The target is a bacterial multi-ubiquitin domain-containing protein, possibly just one domain of it.

Target sequence: MAEQRPESKDGKFTYKVNGTQFDSKSEFLTAREILEMAAKASVIPGKPDEYYLQGDKRRYKDDDKIDLQEDNIFITIPNTPTPVASRNRV

Starting antibody Fv (heavy chain HC and light chain LC, each numbered sequentially): VH: EVQLVESGGGVVQPGRSLRLSCAASGFTLSSVDMHWVRQAPGRGLEWVAVIDYVLGEKHYVDSVKGRFTISRDNSKNTLYLQMNSLRAEDTAVYFCASGDALMSFILEYWGQGTLVTVSS VL: DIQMTQSPSSLSASVGDRVTITCRASQSISFILNWYQQKPGKAPNLLIFAADHLASGVPSRFSGSGSGTEFTLTISSLQPEDFAAYYCLQMLDNPRTFGQGTRLEIK

Predicted starting complex, target first:
Amino acid sequence: MAEQRPESKDGKFTYKVNGTQFDSKSEFLTAREILEMAAKASVIPGKPDEYYLQGDKRRYKDDDKIDLQEDNIFITIPNTPTPVASRNRV
Amino acid sequence: EVQLVESGGGVVQPGRSLRLSCAASGFTLSSVDMHWVRQAPGRGLEWVAVIDYVLGEKHYVDSVKGRFTISRDNSKNTLYLQMNSLRAEDTAVYFCASGDALMSFILEYWGQGTLVTVSS
Amino acid sequence: DIQMTQSPSSLSASVGDRVTITCRASQSISFILNWYQQKPGKAPNLLIFAADHLASGVPSRFSGSGSGTEFTLTISSLQPEDFAAYYCLQMLDNPRTFGQGTRLEIK
Repeated sequence: MAEQRPESKDGKFTYKVNGTQFDSKSEFLTAREILEMAAKASVIPGKPDEYYLQGDKRRYKDDDKIDLQEDNIFITIPNTPTPVASRNRV
Repeated sequence: EVQLVESGGGVVQPGRSLRLSCAASGFTLSSVDMHWVRQAPGRGLEWVAVIDYVLGEKHYVDSVKGRFTISRDNSKNTLYLQMNSLRAEDTAVYFCASGDALMSFILEYWGQGTLVTVSS
Repeated sequence: DIQMTQSPSSLSASVGDRVTITCRASQSISFILNWYQQKPGKAPNLLIFAADHLASGVPSRFSGSGSGTEFTLTISSLQPEDFAAYYCLQMLDNPRTFGQGTRLEIK
């Protein structure tokens, strides 16, 4: 089902968060809605408002509106950098 | 502190088997994707295998499919690479590497590697 | 499989120089491209993730750009500790694939 671009077959729009696929009936979602679905699916630990979404061309957070036909591959980035990640590189 | 420590490398003859271990500390190994990456002497990095944390799905570079098996033991917080039917071209330093629990699509933590030499 | 072609394969530069390393993917990898630095005898260290995000603790002279099939790592003012090997890595699809590497040496 998942491809490099969204498909609206059956009126569904697909997107990925951290490699996990999700479906939407709407071509538009907010960043909060996507992060809430990711948290519900255990794709992220913690609360949705601790992250922003990185898409191909921009960052999204809160009620930022996302056109799934323009951006449908996302990663979650913590609002606060993790100390463990920075320590491991030294 | 996050730490990954590989072990089990050594000198073996072609056709033989070897099992590498990667002991993880400072995080729960089953909460992140775990990878093996190798580097032949004087050469670049080559990704070898992953076991994903969500479903435990396994993926391999084509050159090792059918010969290598990635696995983990969550009770020991340890990742393994079973290497069968070893070939001279498998000679490399083998690193284990992990993503971060809070971010995907990165290899952030790395061990220091263990050397595997396949030689007659 | 997605092939990653890195250029140049080696580069000589002086302290203070601006250095650019390019990585090209055989098909779109969107923005799912990381850059690593590796010093002799050591494990790689993450520099850049998601094409243009600086990893925590990495000096601001490092920057990344690109999307789709073409990506660039830039060091704005080369320092002595930057002489190392550099690799790009695509993490969009399995198998994950590294570029061939760029060795950055002191002139």

All structures and binding changes here are computed predictions, not experimental observations.

When LC Phe49→Met is modeled in round 1, the complex with the target is destabilized. The original framework phenylalanine rests against target Ile77, while the methionine version has no reliable pose. My guess is that a flat, rigid ring covers that hydrophobic side chain better than a flexible one can. The starting design remains the baseline.

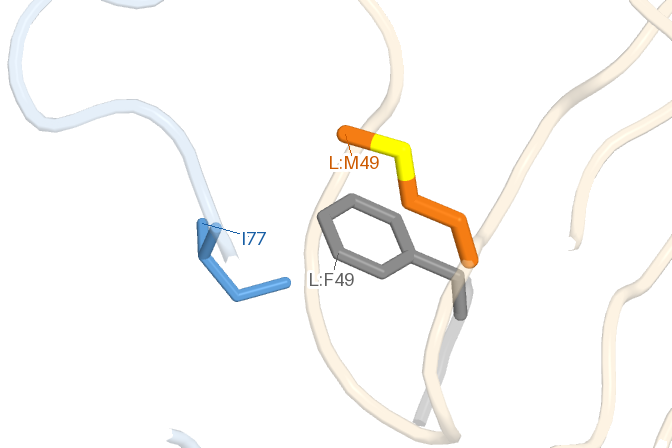
LC Phe49→Met beside target Ile77, with the old side chain in gray, the new one in orange and target residues in blue. The close-ups each come from a single predicted structure, whose polar contacts are dashed; the text goes by what most predictions agree on, which may be fewer bonds.

If I had to sum up the prediction for round 2, HC Tyr109→Ala, in a word, it'd be "worse." This CDR-H3 tyrosine lies against target Val84, and alanine leaves only a methyl group in place of the ring. Losing that cover is a plausible cause, though the variant can't be placed with enough certainty to check. The tyrosine stays.

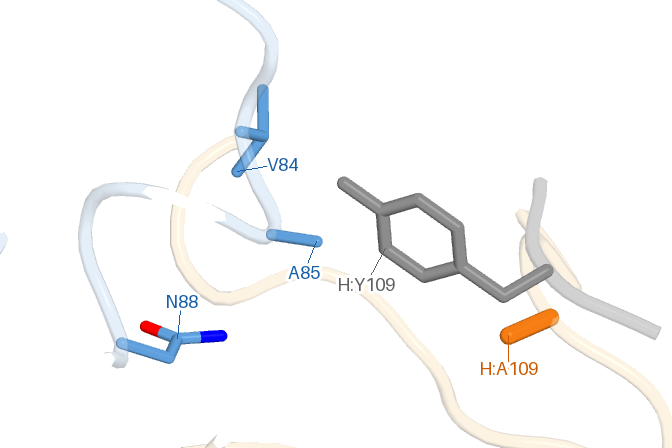
HC Tyr109→Ala with target Val84, Ala85 and Asn88.

In round 3, HC Leu102→Asn likely makes the binder neither tighter nor looser than the baseline. Leucine, in CDR-H3, sits against target Pro45 and Pro78. Asparagine keeps Pro78 and gives up Pro45, but it touches and hydrogen-bonds to target Tyr51. That looks like an even trade and suggests the site tolerates a polar group. The baseline doesn't change.

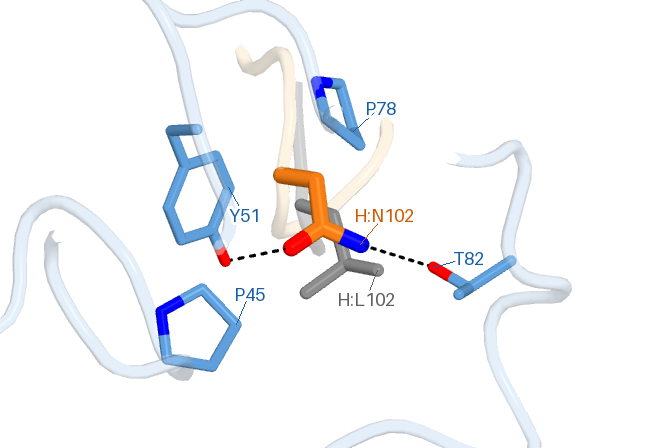
HC Leu102→Asn among target Pro45, Tyr51, Pro78 and Thr82.

As for round 4, which combines HC Met103→Leu, HC Glu108→Asp, HC Tyr109→Phe and LC Ser30→Gly, the binder is predicted to end up binding much worse. In the baseline, HC Met103 contacts target Ile77 and Pro78, HC Glu108 hydrogen-bonds to the backbone of target Ala85, and HC Tyr109 covers target Val84. LC Ser30 only grazes target Asp56 and Ile73.

Each substitution looks conservative, but together they alter shape, reach and loop flexibility. With no dependable pose and everything changed at once, I can't single out a culprit. None is kept.

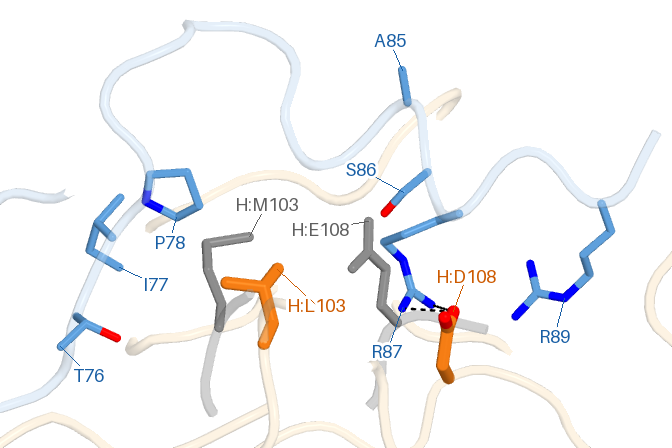
HC Met103→Leu and HC Glu108→Asp with target residues including Ile77, Pro78 and Ala85.

Here's what LC Phe31→Tyr does in round 5: it lowers predicted affinity. This CDR-L1 ring lies across target Gln54, Gly55 and Asp56 and the neighboring stretch of Ile73, Phe74 and Ile75. Tyrosine adds only a hydroxyl, which may be awkward to fit or costly to strip of water in so close a contact. That is only an inference, since the variant's pose is unresolved. Phenylalanine stays.

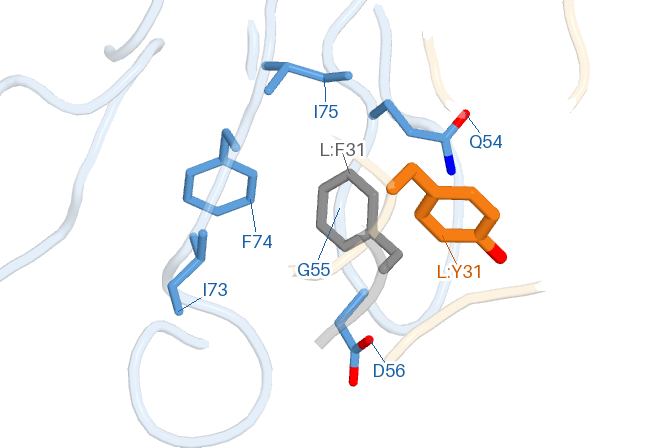
LC Phe31→Tyr against target Gln54 to Asp56 and Ile73 to Ile75.

The HC Leu102→Arg substitution in round 6 helps predicted binding. Arginine keeps leucine's contacts with target Pro45 and Pro78 and adds target Tyr51. It also hydrogen-bonds to target Thr82 and to the backbone of target Thr80.

Where asparagine traded one contact for another, arginine seems long enough to do both jobs: its hydrocarbon stem can lie along the prolines while its guanidinium tip reaches polar groups beyond them. This design becomes the baseline.

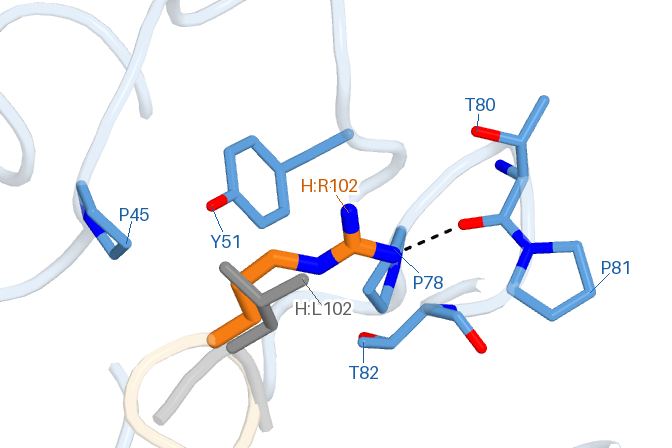
HC Leu102→Arg with target Pro45, Tyr51, Pro78 and Thr80 to Thr82.

When LC Ser30→Ile is modeled in round 7, the complex is strongly destabilized. In the current baseline this CDR-L1 serine touches target Ile73, and isoleucine touches both Ile73 and Asp56. The neighbors pay for it, though. LC Phe31 and LC Ile32 lose target Ile73, and LC Ser67 loses its hydrogen bond to target Asp56.

A new hydrogen bond from LC His53 to target Tyr52 evidently doesn't compensate. I read this as a branched side chain crowding a well-fitted patch. Serine is retained.

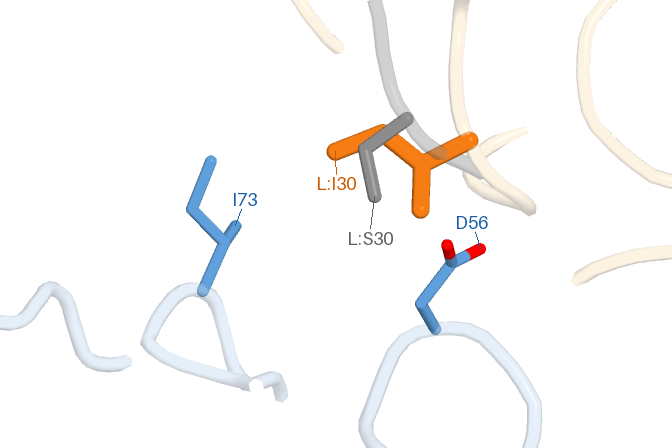
LC Ser30→Ile next to target Asp56 and Ile73.

Round 8 brings HC Arg102→Ile, LC Ala50→Tyr, LC Leu92→Gly and LC Asp93→Glu, and the short version of the prediction is "much worse." Isoleucine can't supply the hydrogen bonds of HC Arg102, and glycine removes the LC Leu92 side chain that meets target Ile73. Tyrosine adds bulk where LC Ala50 just brushes target Ile75, and glutamate lengthens LC Asp93, which forms a salt bridge with target Lys16. Any of these could matter, and there is no trustworthy pose to help separate them. The set is dropped.

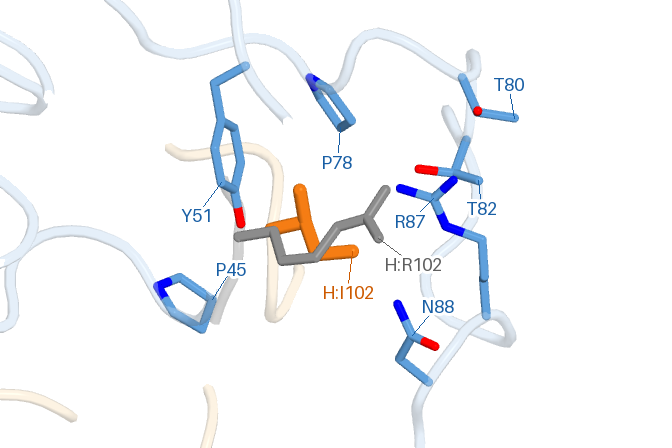
HC Arg102→Ile with target residues including Pro45, Tyr51, Pro78, Thr80 and Thr82.

In round 9, HC Arg102→Val, HC Met103→Leu, HC Glu108→Gln and LC Ser56→Met together likely make a far looser binder. HC Glu108 has no persistent target contact in this baseline, and LC Ser56 only skims target Ser86 and Arg87. That makes me more suspicious of HC positions 102 and 103, which both rest on target Pro78, especially as valine has neither arginine's reach nor its polar tip. The variant never settles into a credible pose, so this stays a suspicion. Nothing carries forward.

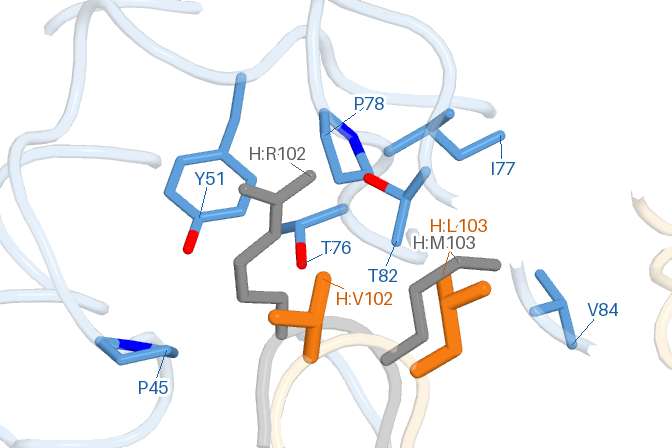
HC Arg102→Val and HC Met103→Leu with target residues including Pro45, Tyr51, Pro78 and Thr82.

As for round 10, with HC Ser104→Tyr, HC Phe105→Leu, LC Phe31→Tyr and LC His53→Phe, the binder is expected to bind worse. HC position 104 goes from grazing target Asn18 to lying against Thr76, Ile77 and Pro78. HC Leu105 keeps target Asn18 and Ile75 and adds Gly19, while LC Phe53 keeps target Gln54 and adds Ile77. LC Tyr31 hydrogen-bonds to the target backbone at Gln54, Ile73 and Ile75.

That all sounds attractive, so the contacts don't explain the result. The binder also shifts on the target, a reminder that extra contacts in a different pose need not mean a better fit. The baseline holds.

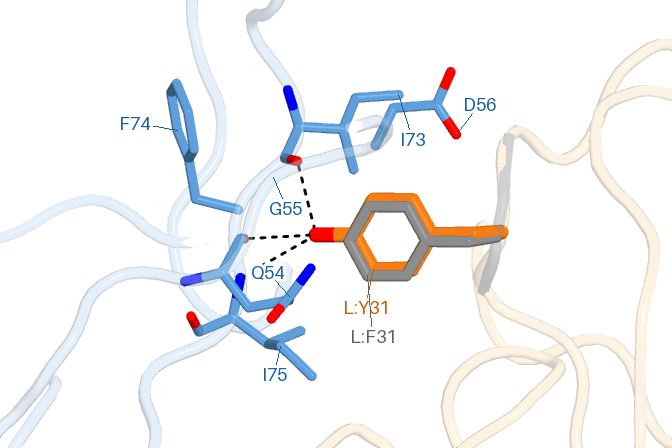
LC Phe31→Tyr with target Gln54, Gly55, Asp56, Ile73, Phe74 and Ile75.

Here's what HC Thr28→Ile does in round 11: it leaves predicted affinity about unchanged. Neither side chain at this CDR-H1 position makes lasting contact with the target, so the added hydrophobic surface presumably has nothing to work on. It isn't adopted.

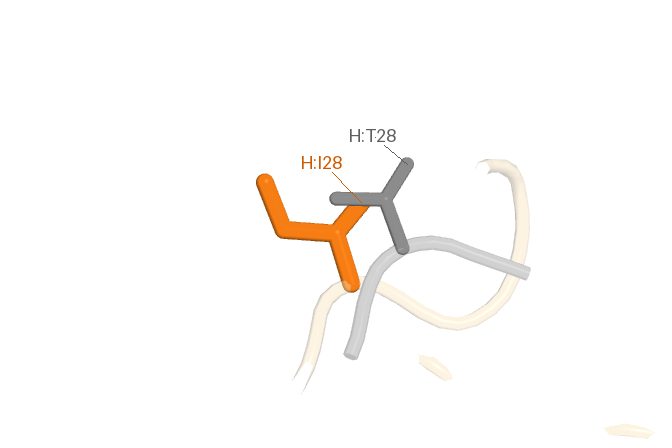
HC Thr28→Ile, with no target residue near enough to draw.

The LC Phe31→Val substitution in round 12 hurts predicted binding. Valine still reaches target Gln54 and Ile75 but loses Gly55, Asp56 and Ile73. LC Ile32 moves from target Ile73 to Ile75, and LC His53 picks up a hydrogen bond to target Tyr52.

Hydrophobicity alone apparently isn't enough here. Taken with the tyrosine result, this suggests the site prefers a broad ring with no polar tip. Phenylalanine stays.

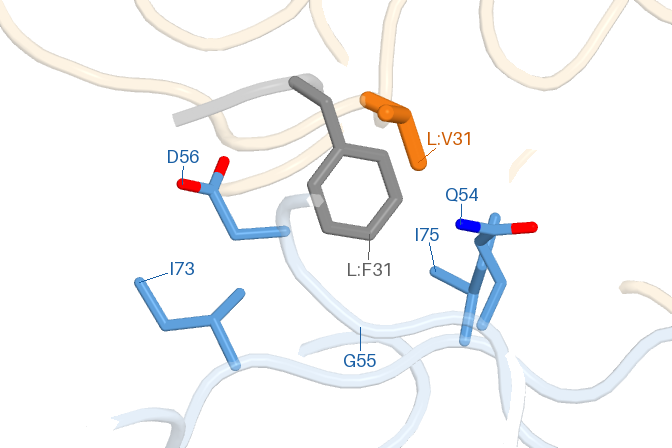
LC Phe31→Val with target Gln54, Gly55, Asp56, Ile73 and Ile75.

When LC Ser30→Arg is modeled in round 13, the complex is destabilized. Arginine keeps serine's contact with target Ile73 and forms a salt bridge with target Asp56. The pose moves, giving HC Arg102 new hydrogen bonds to target Thr80 and, through the backbone, Thr76. HC Glu108 also comes to touch target Pro83.

As with isoleucine, however, the hydrogen bond from LC Ser67 to target Asp56 disappears. Both larger residues seem to disturb the existing arrangement, even when the charge is complementary. Serine is kept.

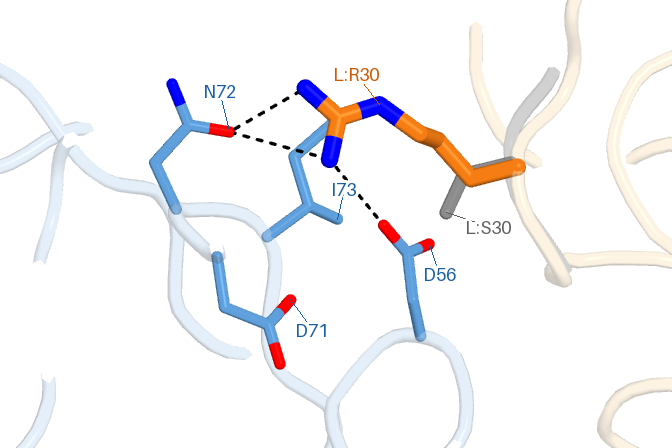
LC Ser30→Arg near target Asp56, Asp71, Asn72 and Ile73.

If I had to sum up the prediction for round 14, which makes HC Tyr53→Ser, HC Ala101→Val, HC Arg102→Leu and LC Phe31→Val, it'd be "far worse." HC Tyr53, in CDR-H2, rests on target Ser42 and Val43 and hydrogen-bonds to their backbone, whereas serine makes no stable contact. HC Leu102 retains the target prolines but loses arginine's hydrogen bonds, and LC Val31 again covers only target Gln54 and Ile75.

HC Val101 presses on target Pro45 and Arg87 where alanine only brushed Val43 and Pro45, but the pose shifts and LC Ser67 lets go of target Asp56. Earlier single substitutions favor HC Arg102 and LC Phe31, so removing them probably contributes. The set is discarded.

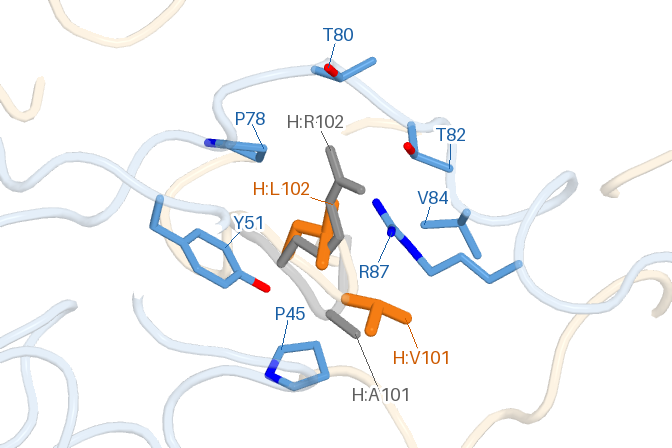
HC Arg102→Leu and HC Ala101→Val with target residues including Pro45, Pro78, Thr80, Thr82 and Arg87.

In round 15, HC Ser104→Pro likely makes the binder much tighter than the baseline. Serine only grazes target Asn18, proline only grazes target Val43, and HC Arg102 actually loses its contact with target Tyr51. Contacts therefore don't account for the gain.

Proline restricts backbone rotation, so it may hold CDR-H3 in a shape suited to binding and reduce the cost of ordering the loop. This design is the new baseline.

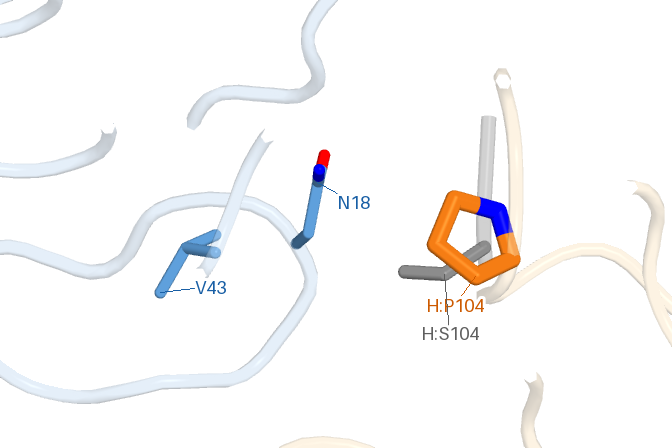
HC Ser104→Pro with target Asn18 and Val43.

As for HC Thr28→Ile, tried on this new baseline in round 16, the binder is predicted to bind about as well as before. The position still stays clear of the target with either residue, and threonine remains.

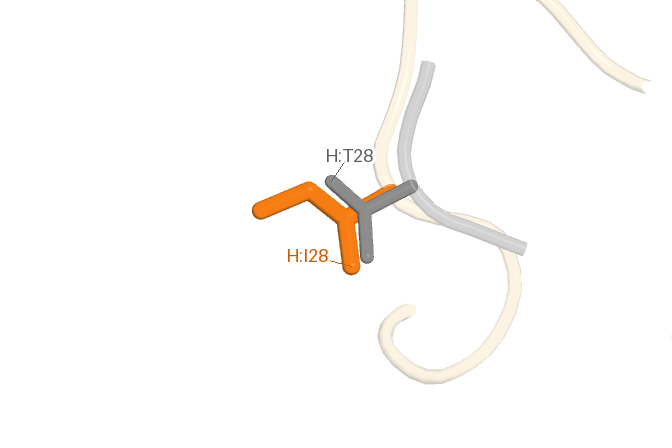
HC Thr28→Ile, with no target residue within drawing range.

Here's what HC Tyr53→Ile, LC Phe31→Leu, LC His53→Gln and LC Leu92→Met do in round 17: they sharply lower predicted affinity. HC Ile53 loses tyrosine's contact and backbone hydrogen bond with target Val43, and LC Leu31 keeps only target Gln54 from phenylalanine's broad footprint. LC His53, in CDR-L2, hydrogen-bonds to target Gln54 and touches Ile77, while glutamine merely skims target Tyr52 and Arg59. LC Met92 preserves the contact with target Ile73.

The pose shifts as well. HC Pro104 gains target Asn18, but HC Val54, LC Ile32 and LC Ser67 lose target Val43, Ile73 and Asp56, respectively. Removing rings from both chains may be the problem, though I can't divide up the blame. The baseline stands.

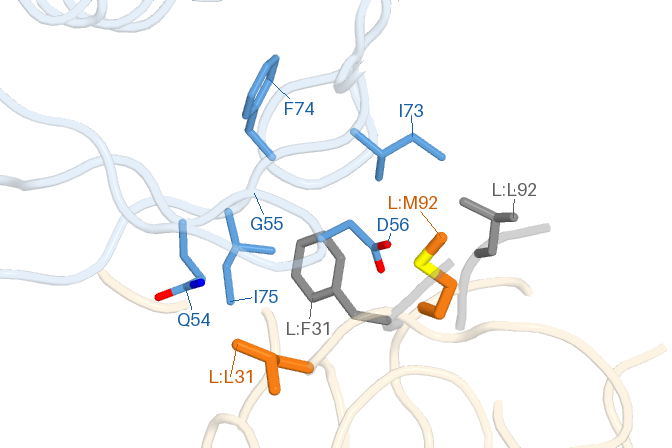
LC Phe31→Leu and LC Leu92→Met with target Gln54 to Asp56 and Ile73 to Ile75.

The round 18 combination of HC Ala101→Pro, HC Phe105→Tyr, LC Ile32→Leu and LC Ala55→Gln helps predicted binding. HC Tyr105 keeps phenylalanine's contacts with target Asn18 and Ile75 and adds a hydrogen bond to the backbone of target Thr76. HC Pro101, like alanine, only brushes target Pro45. LC Leu32 keeps target Ile73, and LC position 55 stays out of contact.

Nearby, HC Arg102 gains a hydrogen bond to target Thr80 and HC Pro104 settles against target Pro45, while HC Val54 and LC Leu92 lose target Val43 and Ile73, respectively. The new hydroxyl and a stiffer loop are both reasonable explanations, but neither is tested alone. All four substitutions carry forward.

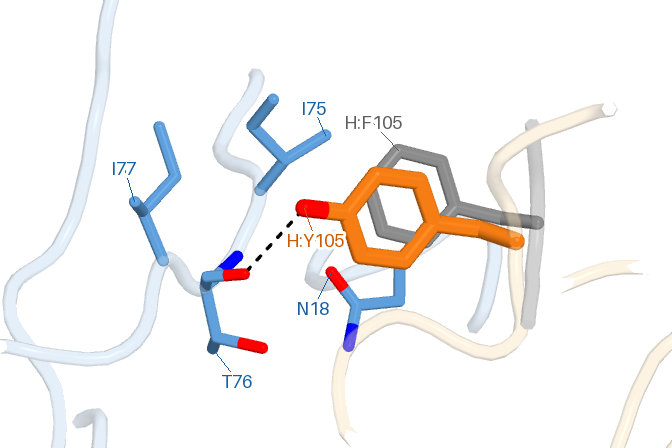
HC Phe105→Tyr with target Asn18, Ile75, Thr76 and Ile77.

That design is the best overall, with a confidently modeled interface and predicted binding far better than the start's. It carries HC Ala101→Pro, HC Leu102→Arg, HC Ser104→Pro, HC Phe105→Tyr, LC Ile32→Leu and LC Ala55→Gln.

Final sequence: VH: EVQLVESGGGVVQPGRSLRLSCAASGFTLSSVDMHWVRQAPGRGLEWVAVIDYVLGEKHYVDSVKGRFTISRDNSKNTLYLQMNSLRAEDTAVYFCASGDPRMPYILEYWGQGTLVTVSS VL: DIQMTQSPSSLSASVGDRVTITCRASQSISFLLNWYQQKPGKAPNLLIFAADHLQSGVPSRFSGSGSGTEFTLTISSLQPEDFAAYYCLQMLDNPRTFGQGTRLEIK

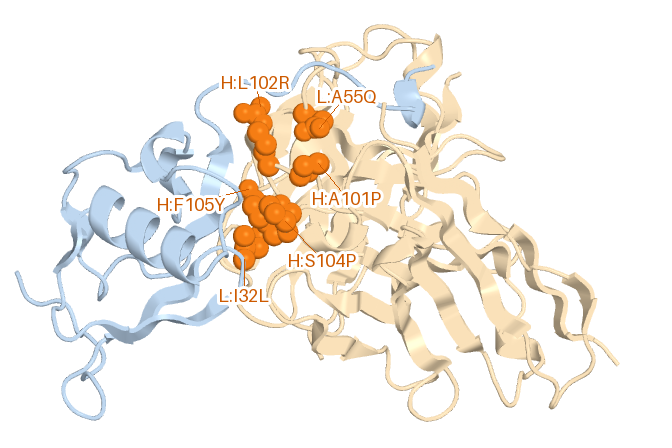
The whole final complex, with the target in pale blue, the binder in pale orange and side chains that differ from the start as orange spheres.

For this target, the predictions favor a CDR-H3 with a long, hydrogen-bond-donating arginine at HC 102, running past target Pro78 to Thr80, Pro81 and Thr82, and a loop-constraining proline at HC 104. On the light chain, they favor phenylalanine at LC 31 to span target Gln54 to Asp56 and Ile73 to Ile75. Beside it, a small serine at LC 30 appears to leave LC Ser67 free to hydrogen-bond to target Asp56.

HC Tyr53 on target Val43, HC Met103 on Pro78, HC Tyr105 by Ile75 and Thr76, LC Leu32 on Ile73 and LC His53 on Gln54 complete the modeled interface, though none is tested individually. The predictions argue against bulk at LC 30, a smaller or hydroxylated residue at LC 31, and removing the rings of LC Phe49 or HC Tyr109. They also give no reason to chase extra contacts that displace the ones already there.